A methionine on one of its helices marks the site studied here on the Helicobacter methylated-DNA--protein-cysteine methyltransferase, a DNA repair enzyme. Beside it runs the exposed edge of a strand, and a 65-residue minibinder is modelled across both. All structures and binding effects described here come from computer predictions, with nothing measured in the laboratory.

Target sequence: MTLYHYYFKTPKSFPLEYLHLCANESHLLRLDFDATNFSHHTPMNTPLKLSVQALERYFLGQLFEFDAPLDLIGTFFQKQVWSALMTIPYGKTKSYDEIAKLINNPKSCRAIGNANRNNPISLIVPCHRVVRKNGALGGYNGGIEVKKWLLEFESKILNERAKNFLIS

Starting binder: MRYRRLRLRDADDPDADGRYLFIRRRPGDPDTSYVYAGRGGSELPPDADPDSNWISLPAFLRRLR

Co-folded model of the target and the binder:
């Protein structure tokens, strides 16, 4: 199976310099916050091009739903959690216990945190949008500063668009 | 239509056909999502009916097994 890799340069304000994307011939497989591998030597295939174009628009505040095809490989529980994450709207959050109820496993809050840490396609599968019931952020596989940045960014863009809509 | 598409495969058998999950917003309630789960197909059928072919996430998760 041929794998394709791309290191996406983030905006200067973002806490990490690169995102690492990995795709097969037809689907995006990974998005990681690993900055240790800076190679750009593989050609970009179709799923990678789609993902990069979407990320460019996302960081410009112009994209609210990703449409690149994703391929998630995991346990039954992980797939339940990751599927539920996909339903959290841009700029909104859900608590860990809300996700637990949604997947019909109300005692699973700690395990949901584990599944979020094992999210293979961070940002696009929006585990940053899961927070504690009291509003505290909890953990994140990119680190708490990345989670905070993403949540504040999405909130800022929604507020700016709401103001522009009202004055247009 | 604007759908999010994901393929879900089992870690114990990644070569087996996965399930496709298609997710869209509910018309009139942009904070609620519908889920369509086609068997074996990578494409959303053109005649998918929001009222009969789209189910809640909990219902989809019961069928995921």
């Amino acid at each position: 199976m041929t794998l394709y890799h791309y290191y996406f340069k983030t905006p200067k304000s973002f806490p990490l310099e690169y995102l690492h994307l990995c795709a097969n011939e037809s689907h995006l497989l990974r998005l990681d916050f690993d900055a240790t591998n800076f190679s750009h030597h593989t050609p970009m295939n179709t799923p990678l091009k789609l993902s990069v174009q979407a990320l460019e628009r996302y960081f410009l505040g112009q994209l609210f739903e990703f449409d690149a095809p994703l391929d998630l490989i995991g346990t039954f529980f992980q797939k339940q959690v990751w599927s539920a994450l996909m339903t959290i709207p841009y700029g909104k959050t859900k608590s860990y216990d809300e996700i637990a109820k949604l997947i019909n496993n109300p005692k699973s809050c700690r395990a949901i945190g584990n599944a979020n840490r094992n999210n293979p396609i961070s940002l696009i599968v929006p585990c940053h949008r899961v927070v504690r019931k009291n509003g505290a952020l909890g953990g994140y596989n990119g680190g708490i500063e990345v989670k905070k940045w993403l949540l504040e960014f999405e909130s800022k863009i929604l507020n700016e668009r709401a103001k522009n809509f009202l004055i247009s | 239509m604007r759908y999010r598409r994901l393929r879900l495969r089992d870690a114990d058998d990644p070569d087996a056909d996965g399930r496709y999950l298609f997710i869209r917003r509910r018309p009139g309630d942009p904070d609620t999502s519908y889920v369509y789960a086609g068997r074996g197909g990578s494409e959303l059928p053109p005649d998918a009916d929001p009222d009969s072919n789209w189910i809640s996430l909990p219902a989809f998760l019961r069928r995921l097994r």

In the starting model, the binder's first strand pairs with the target's L70, L72 and G74 through backbone hydrogen bonds. Binder residues R4, L6 and I23 gather around the methionine, M86, while arginines form salt bridges with the target's E65 and D71. The binder's helix and tail lie along the target surface that includes F76, A84 and L102. Each step alters the template, meaning the best design so far, and is compared with it.

## Step 1: positions 33 and 56

Changing S to V at position 33 and S to T at position 56 makes predicted binding stronger. The binder's loop residue S33 rests against the target's T87, whereas valine only grazes M86 and T87. Position 56, in a strand, makes no lasting target contact either way. Nearby contacts shift, but none clearly explains the gain, and neither change can be credited alone. Both enter the template.

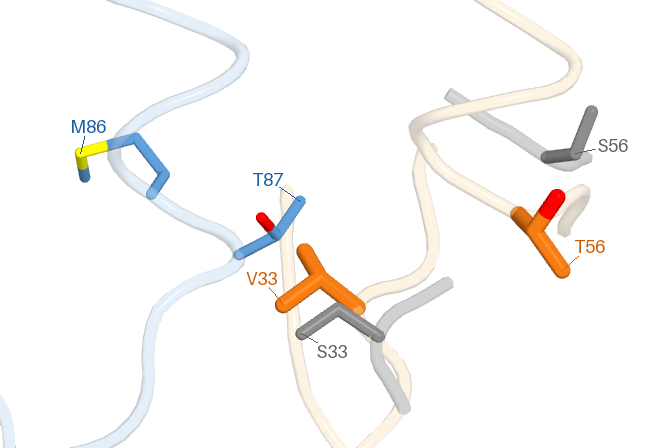
S to V at position 33 and S to T at position 56, with old side chains in gray, new ones in orange and the target's M86 and T87 in blue. Only one of the repeated predictions is pictured each time, with dashes for its possible hydrogen bonds; the discussion ignores those that don't recur across predictions.

## Step 2: positions 7 and 25

With R to I at position 7 and R to H at position 25, predicted binding is weaker. Isoleucine keeps the strand's backbone bonds to the target's L70 and L72 but cannot form arginine's salt bridge with D71. In the binder's loop, histidine replaces the salt bridge to the target's E65 with a hydrogen bond. Either lost charge pair could be responsible, and the template stays as it is.

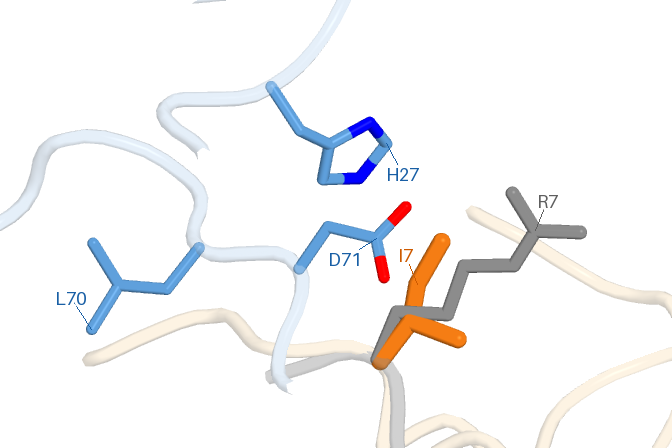
R to I at position 7, with the target's H27, L70 and D71.

## Step 3: position 61

L to F at position 61 weakens predicted binding. From the binder's helix, leucine touches the target's small A84, while phenylalanine meets F76, K79, Q80 and S83 instead. The ring reaches more of the target, but much of that surface is polar and may suit it poorly. Leucine is kept.

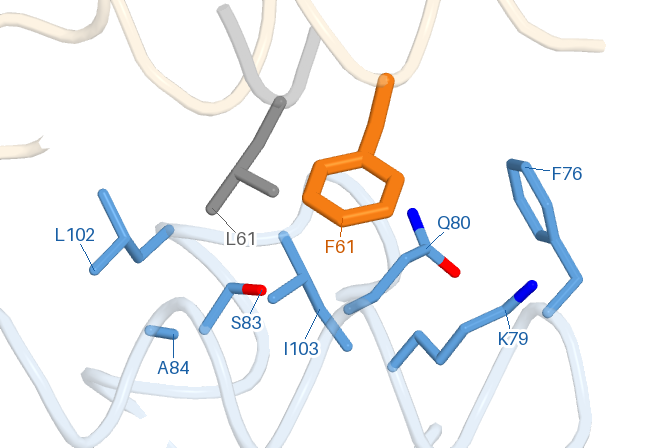
L to F at position 61, with target residues including F76, K79, Q80, S83 and A84.

## Step 4: positions 7 and 65

After R to G at position 7 and R to Q at position 65, predicted binding is much weaker. No reliable bound arrangement emerges, so new contacts cannot be read. In the template, R7 forms a salt bridge with the target's D71, and the terminal R65 leans on the target's F76. Glycine removes that bridge and may loosen the pairing strand, though the two effects cannot be separated. Both changes are dropped.

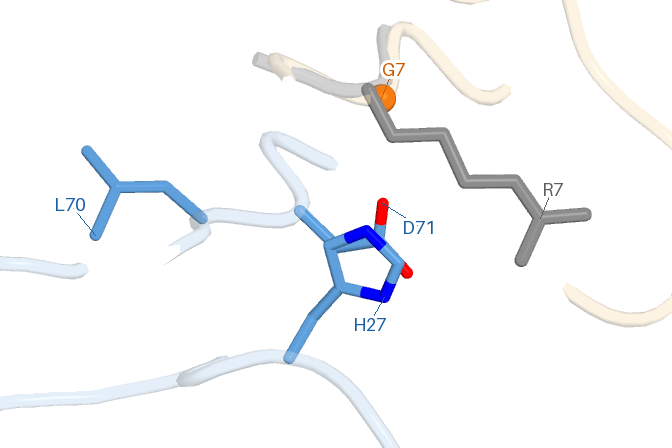
R to G at position 7, with the target's H27, L70 and D71.

## Step 5: position 4

R to Y at position 4 leaves predicted binding much weaker. Like arginine, tyrosine at this strand position hydrogen bonds to the backbone of the target's F66 and lies against F66 and M86. It also touches D67, while the binder's I23 loses contact with M86. Those differences seem small for such a drop, but a flexible, positive side chain may matter near the target's acidic E65 and D67. Arginine stays.

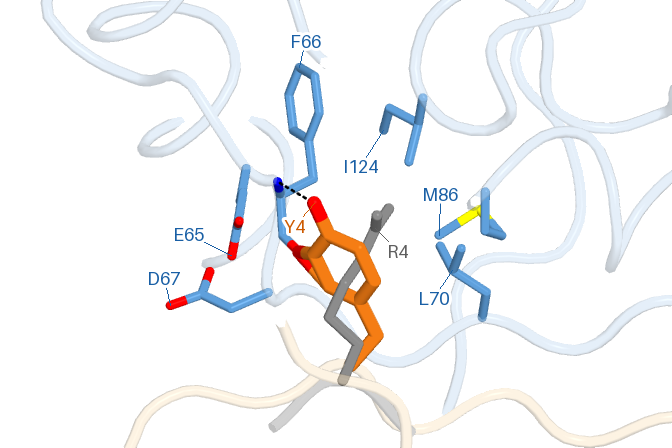
R to Y at position 4, with target residues including E65, F66, D67 and M86.

## Step 6: position 25

Predicted binding is much weaker with R to Q at position 25. The binder's arginine forms a salt bridge with the target's E65, hydrogen bonds to the backbone of M86 and rests on P89. Glutamine, shorter and neutral, only brushes E65 and P89. This single change suggests that the loop needs arginine's reach and charge, and the template retains it.

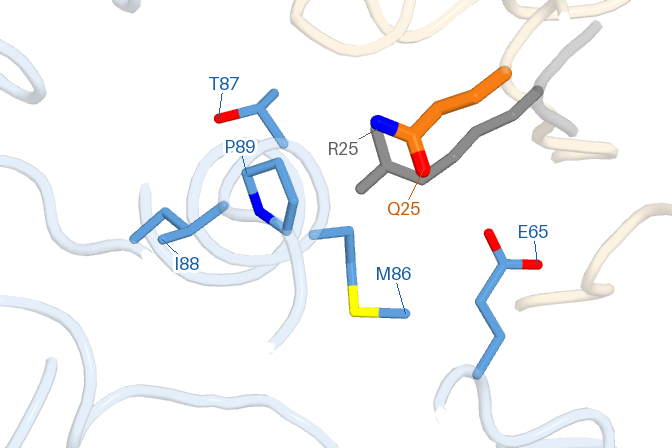
R to Q at position 25, with target residues including E65, M86 and P89.

## Step 7: position 4

Changing R to A at position 4 gives weaker predicted binding. Alanine gives up the hydrogen bond to the target's F66 backbone and hardly reaches F66 or M86. Further along the binder's strand, L8 and R9 lose their contacts with the target's K79. Alanine costs less than tyrosine, hinting that an ill-fitting ring is more disruptive here than a gap. The change is discarded.

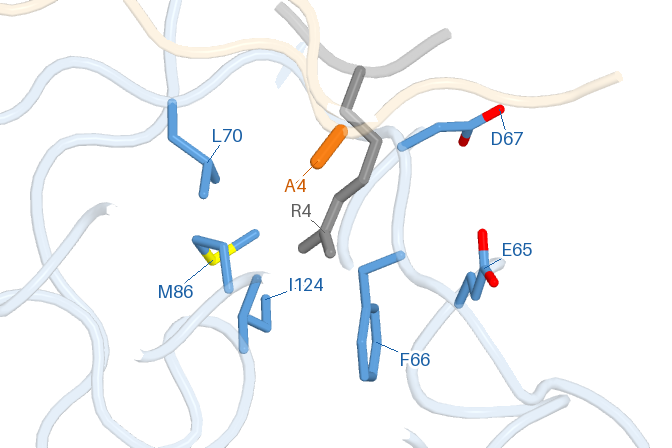
R to A at position 4, with target residues including E65, F66 and M86.

## Step 8: positions 2 and 5

Together, R to T at position 2 and R to Y at position 5 make predicted binding much weaker. The binder's R2 has no stable target contact in this template, and threonine just skims the target's E65. Tyrosine preserves position 5's contact with the target's P69 and its backbone bond to L70. The contacts do not explain the drop, although removing positive charge near acidic target residues may contribute. Neither change is kept.

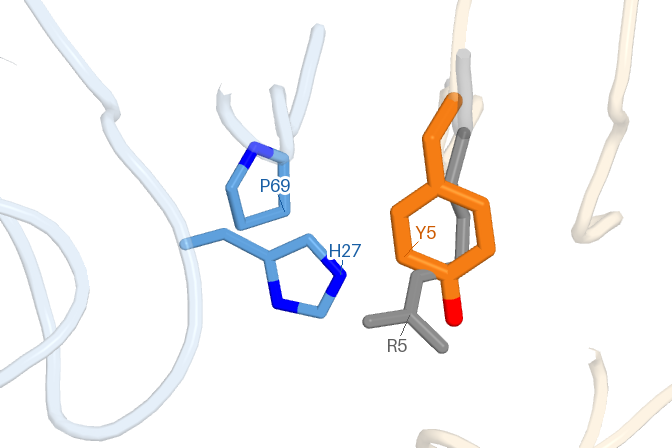
R to Y at position 5, with the target's H27 and P69.

## Step 9: positions 10 and 25

D to Y at position 10, combined with R to M at position 25, yields much weaker predicted binding. The model finds no dependable placement for the binder. In the template, D10 sits at the end of the first strand, only lightly touching the target's I73, G74 and K79. Methionine cannot replace R25's salt bridge with the target's E65, which fits step 6, but tyrosine may share the blame. The template is unchanged.

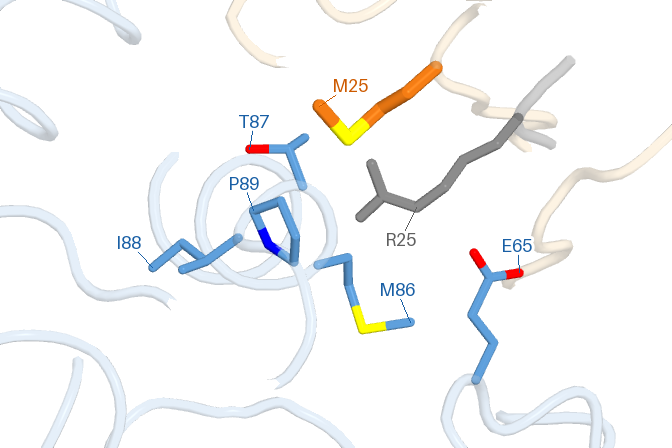
R to M at position 25, with target residues including E65, M86 and P89.

## Step 10: position 6

With L to A at position 6, predicted binding weakens. Leucine points from the binder's strand toward the target's L72 and M86. Alanine still contacts both, and L70 too, but a methyl group probably fills this hydrophobic patch less well. The binder's L8 and R9 also lose touch with the target's K79. The change is set aside.

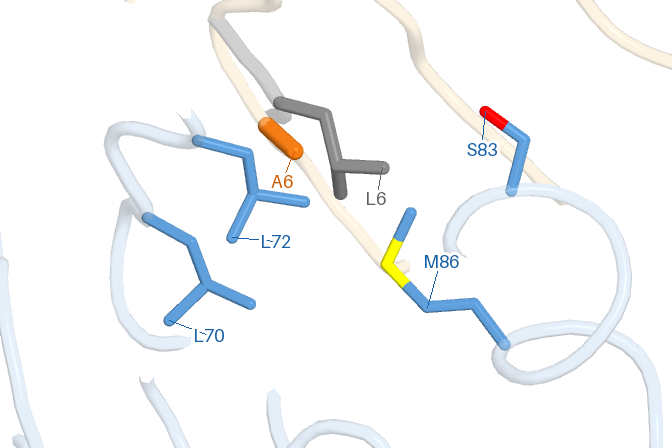
L to A at position 6, with the target's L70, L72, S83 and M86.

## Step 11: positions 4 and 6

R to M at position 4 and L to W at position 6 result in weaker predicted binding. Methionine keeps the contact with the target's M86 but loses arginine's hold on F66. Tryptophan extends beyond the target's L72 and M86 to L70, W82, S83 and V125. That wider contact either fails to offset the loss of arginine or itself crowds the site. Neither change is carried forward.

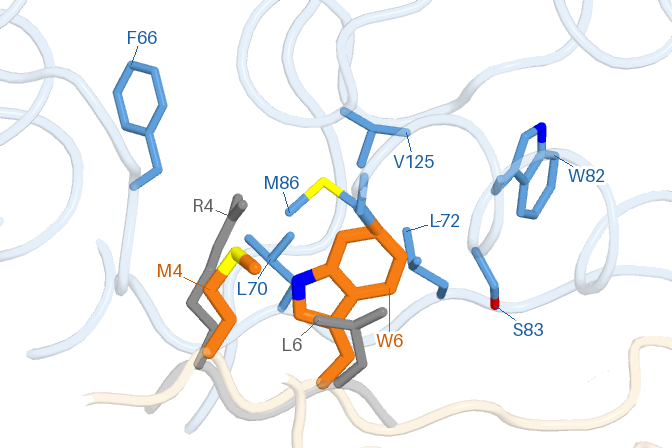
R to M at position 4 and L to W at position 6, with target residues including F66, L72, W82 and M86.

## Step 12: position 6

Predicted binding is weaker for L to Y at position 6. Tyrosine keeps leucine's contacts, adds the target's L70 and hydrogen bonds to S83. However, the backbone bond between the binder's R5 and the target's L70 disappears. The ring may push the paired strands apart, costing more than its new bond returns. The template does not take it up.

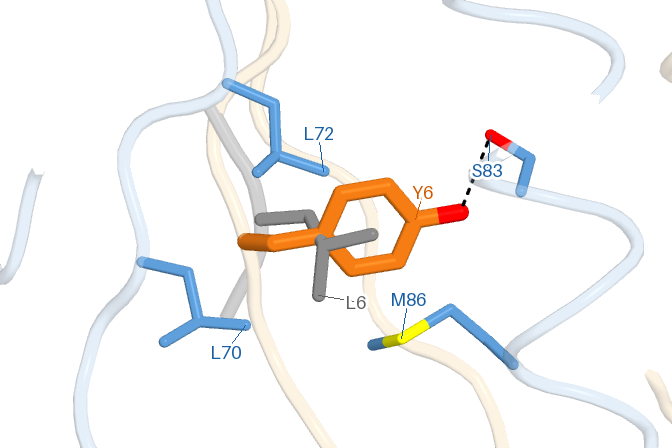
L to Y at position 6, with the target's L70, L72, S83 and M86.

## Step 13: position 64

L to M at position 64 strengthens predicted binding. In the binder's tail, leucine touches only the target's F76, whereas methionine also reaches K79 and Q80. Its flexible, unbranched chain can plausibly lie along both the aromatic ring and the carbon stems of those polar residues. The binder's R4 also regains a salt bridge with the target's E65 that was lost in step 1. M64 joins the template.

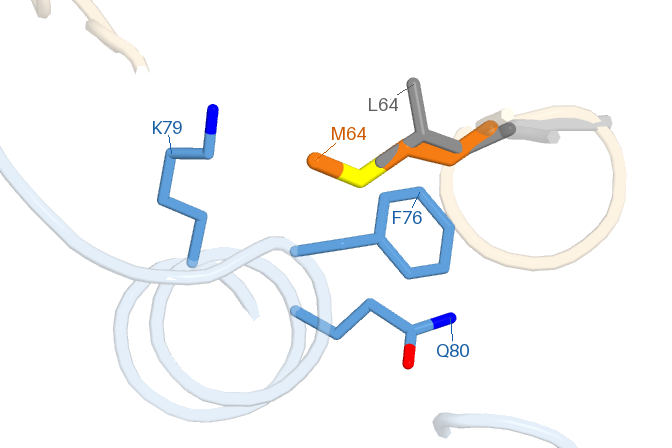
L to M at position 64, with the target's F76, K79 and Q80.

## Step 14: positions 9 and 57

When R to K at position 9 accompanies L to T at position 57, predicted binding is much weaker. Lysine keeps the strand's backbone bonds but, despite its charge, loses the salt bridge to the target's D71 and the contact with I73. The binder's A11 also loses its backbone bond to the target's G74. In the binder's helix, threonine still touches the target's T87 and adds L102. The losses point toward position 9 without proving it, and both changes are dropped.

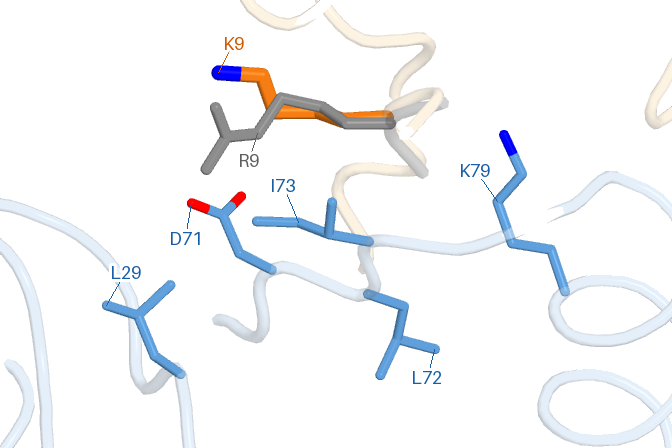
R to K at position 9, with target residues including D71, L72, I73 and K79.

## Step 15: position 6

Changing L to I at position 6 makes predicted binding stronger. Leucine contacts only the target's M86 in the current template, while isoleucine meets L70, L72 and M86. Alanine and the aromatic residues reach those partners too, so the fit probably matters more than the reach. Isoleucine offers moderate hydrophobic bulk, and its branching next to the backbone suits a strand. It becomes part of the template.

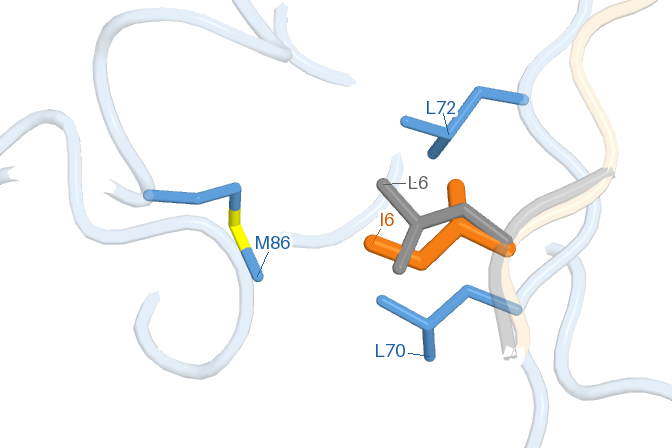
L to I at position 6, with the target's L70, L72 and M86.

## Step 16: positions 11 and 21

A to E at position 11 and L to I at position 21 give weaker predicted binding. Glutamate, in the loop after the binder's first strand, keeps alanine's contacts with the target's G74 and adds T75. Position 21, in the second strand, only grazes the target's S83 with either side chain. No lost contact accounts for the result, and neither change is retained.

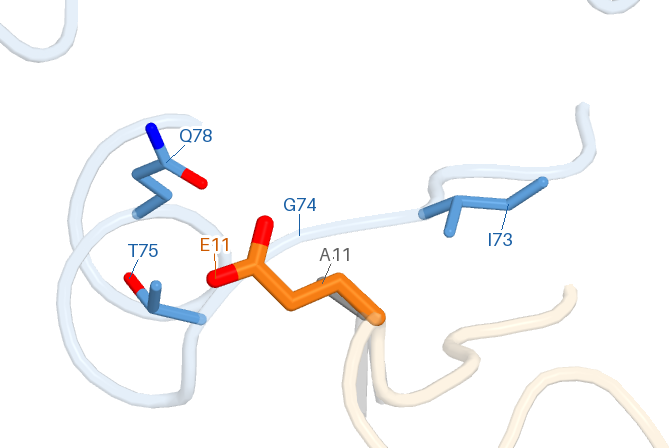
A to E at position 11, with the target's I73, G74, T75 and Q78.

## Step 17: position 11

With A to G at position 11, predicted binding is weaker. The backbone bond to the target's G74 survives, but alanine's close fit against that residue is gone. The methyl group likely provides a small, useful contact and restrains the binder's loop. Alanine stays.

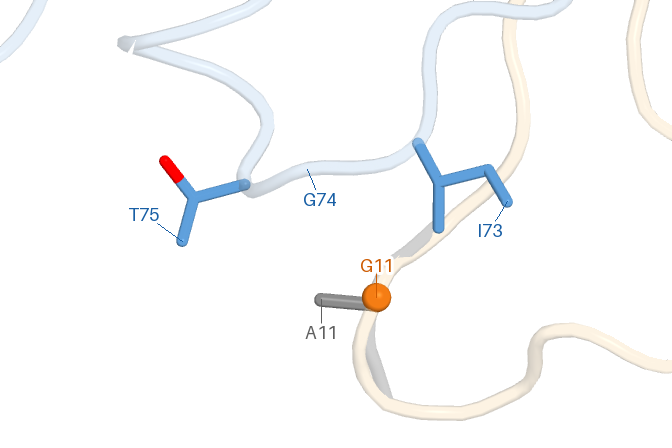
A to G at position 11, with the target's I73, G74 and T75.

## Step 18: position 2

R to H at position 2 leaves predicted binding about the same. In this template, the binder's R2 forms a salt bridge with the target's D67, while histidine makes no persistent contact. That bridge is absent from earlier models and comes from a probably mobile chain end, so it may be worth little. The template keeps arginine.

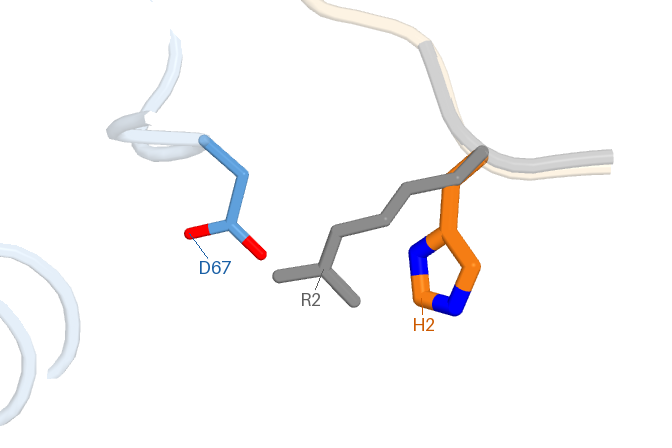
R to H at position 2, with the target's D67.

## The resulting design

The best design is the template from step 15. It carries L to I at position 6, S to V at position 33, S to T at position 56 and L to M at position 64. Its predicted binding is much stronger than the starting binder's, and its interface is modelled with confidence.

Final binder: MRYRRIRLRDADDPDADGRYLFIRRRPGDPDTVYVYAGRGGSELPPDADPDSNWITLPAFLRRMR

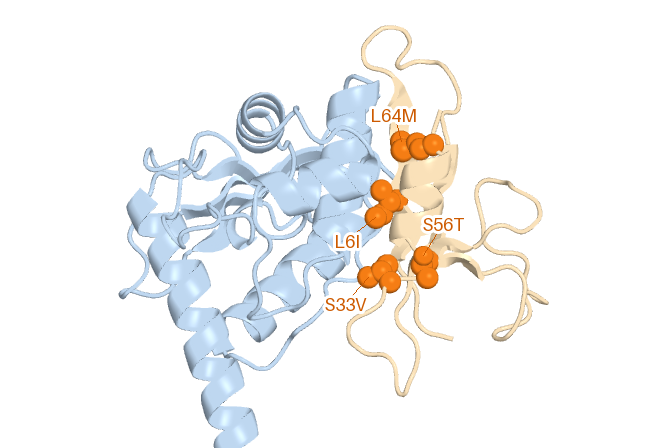
The whole final complex, with the target in pale blue, the binder in pale orange and side chains that differ from the start as orange spheres.

## What this target wants

The predictions favor a binder strand that pairs with the target's L70, L72 and G74, ending with alanine at position 11. At binder position 6, they favor isoleucine against the target's L70, L72 and M86 over leucine, and leucine over alanine or tyrosine.

Around that hydrophobic center, they favor arginines: at binder position 4 by the target's F66, at 25 for E65, and at 7 and 9 for D71. The evidence is clearest for 4 and 25, since 7 and 9 are altered only alongside other changes. On the target's helical surface, the models prefer leucine at binder position 61 against A84, and methionine at 64 across F76, K79 and Q80.

The predictions argue against aromatic rings at binder positions 4, 6 and 61, against glycine at 11, and against neutral replacements for the arginines at 4 and 25. Touching more target residues is not enough: the favored side chains fit the space available and leave the strand pairing intact.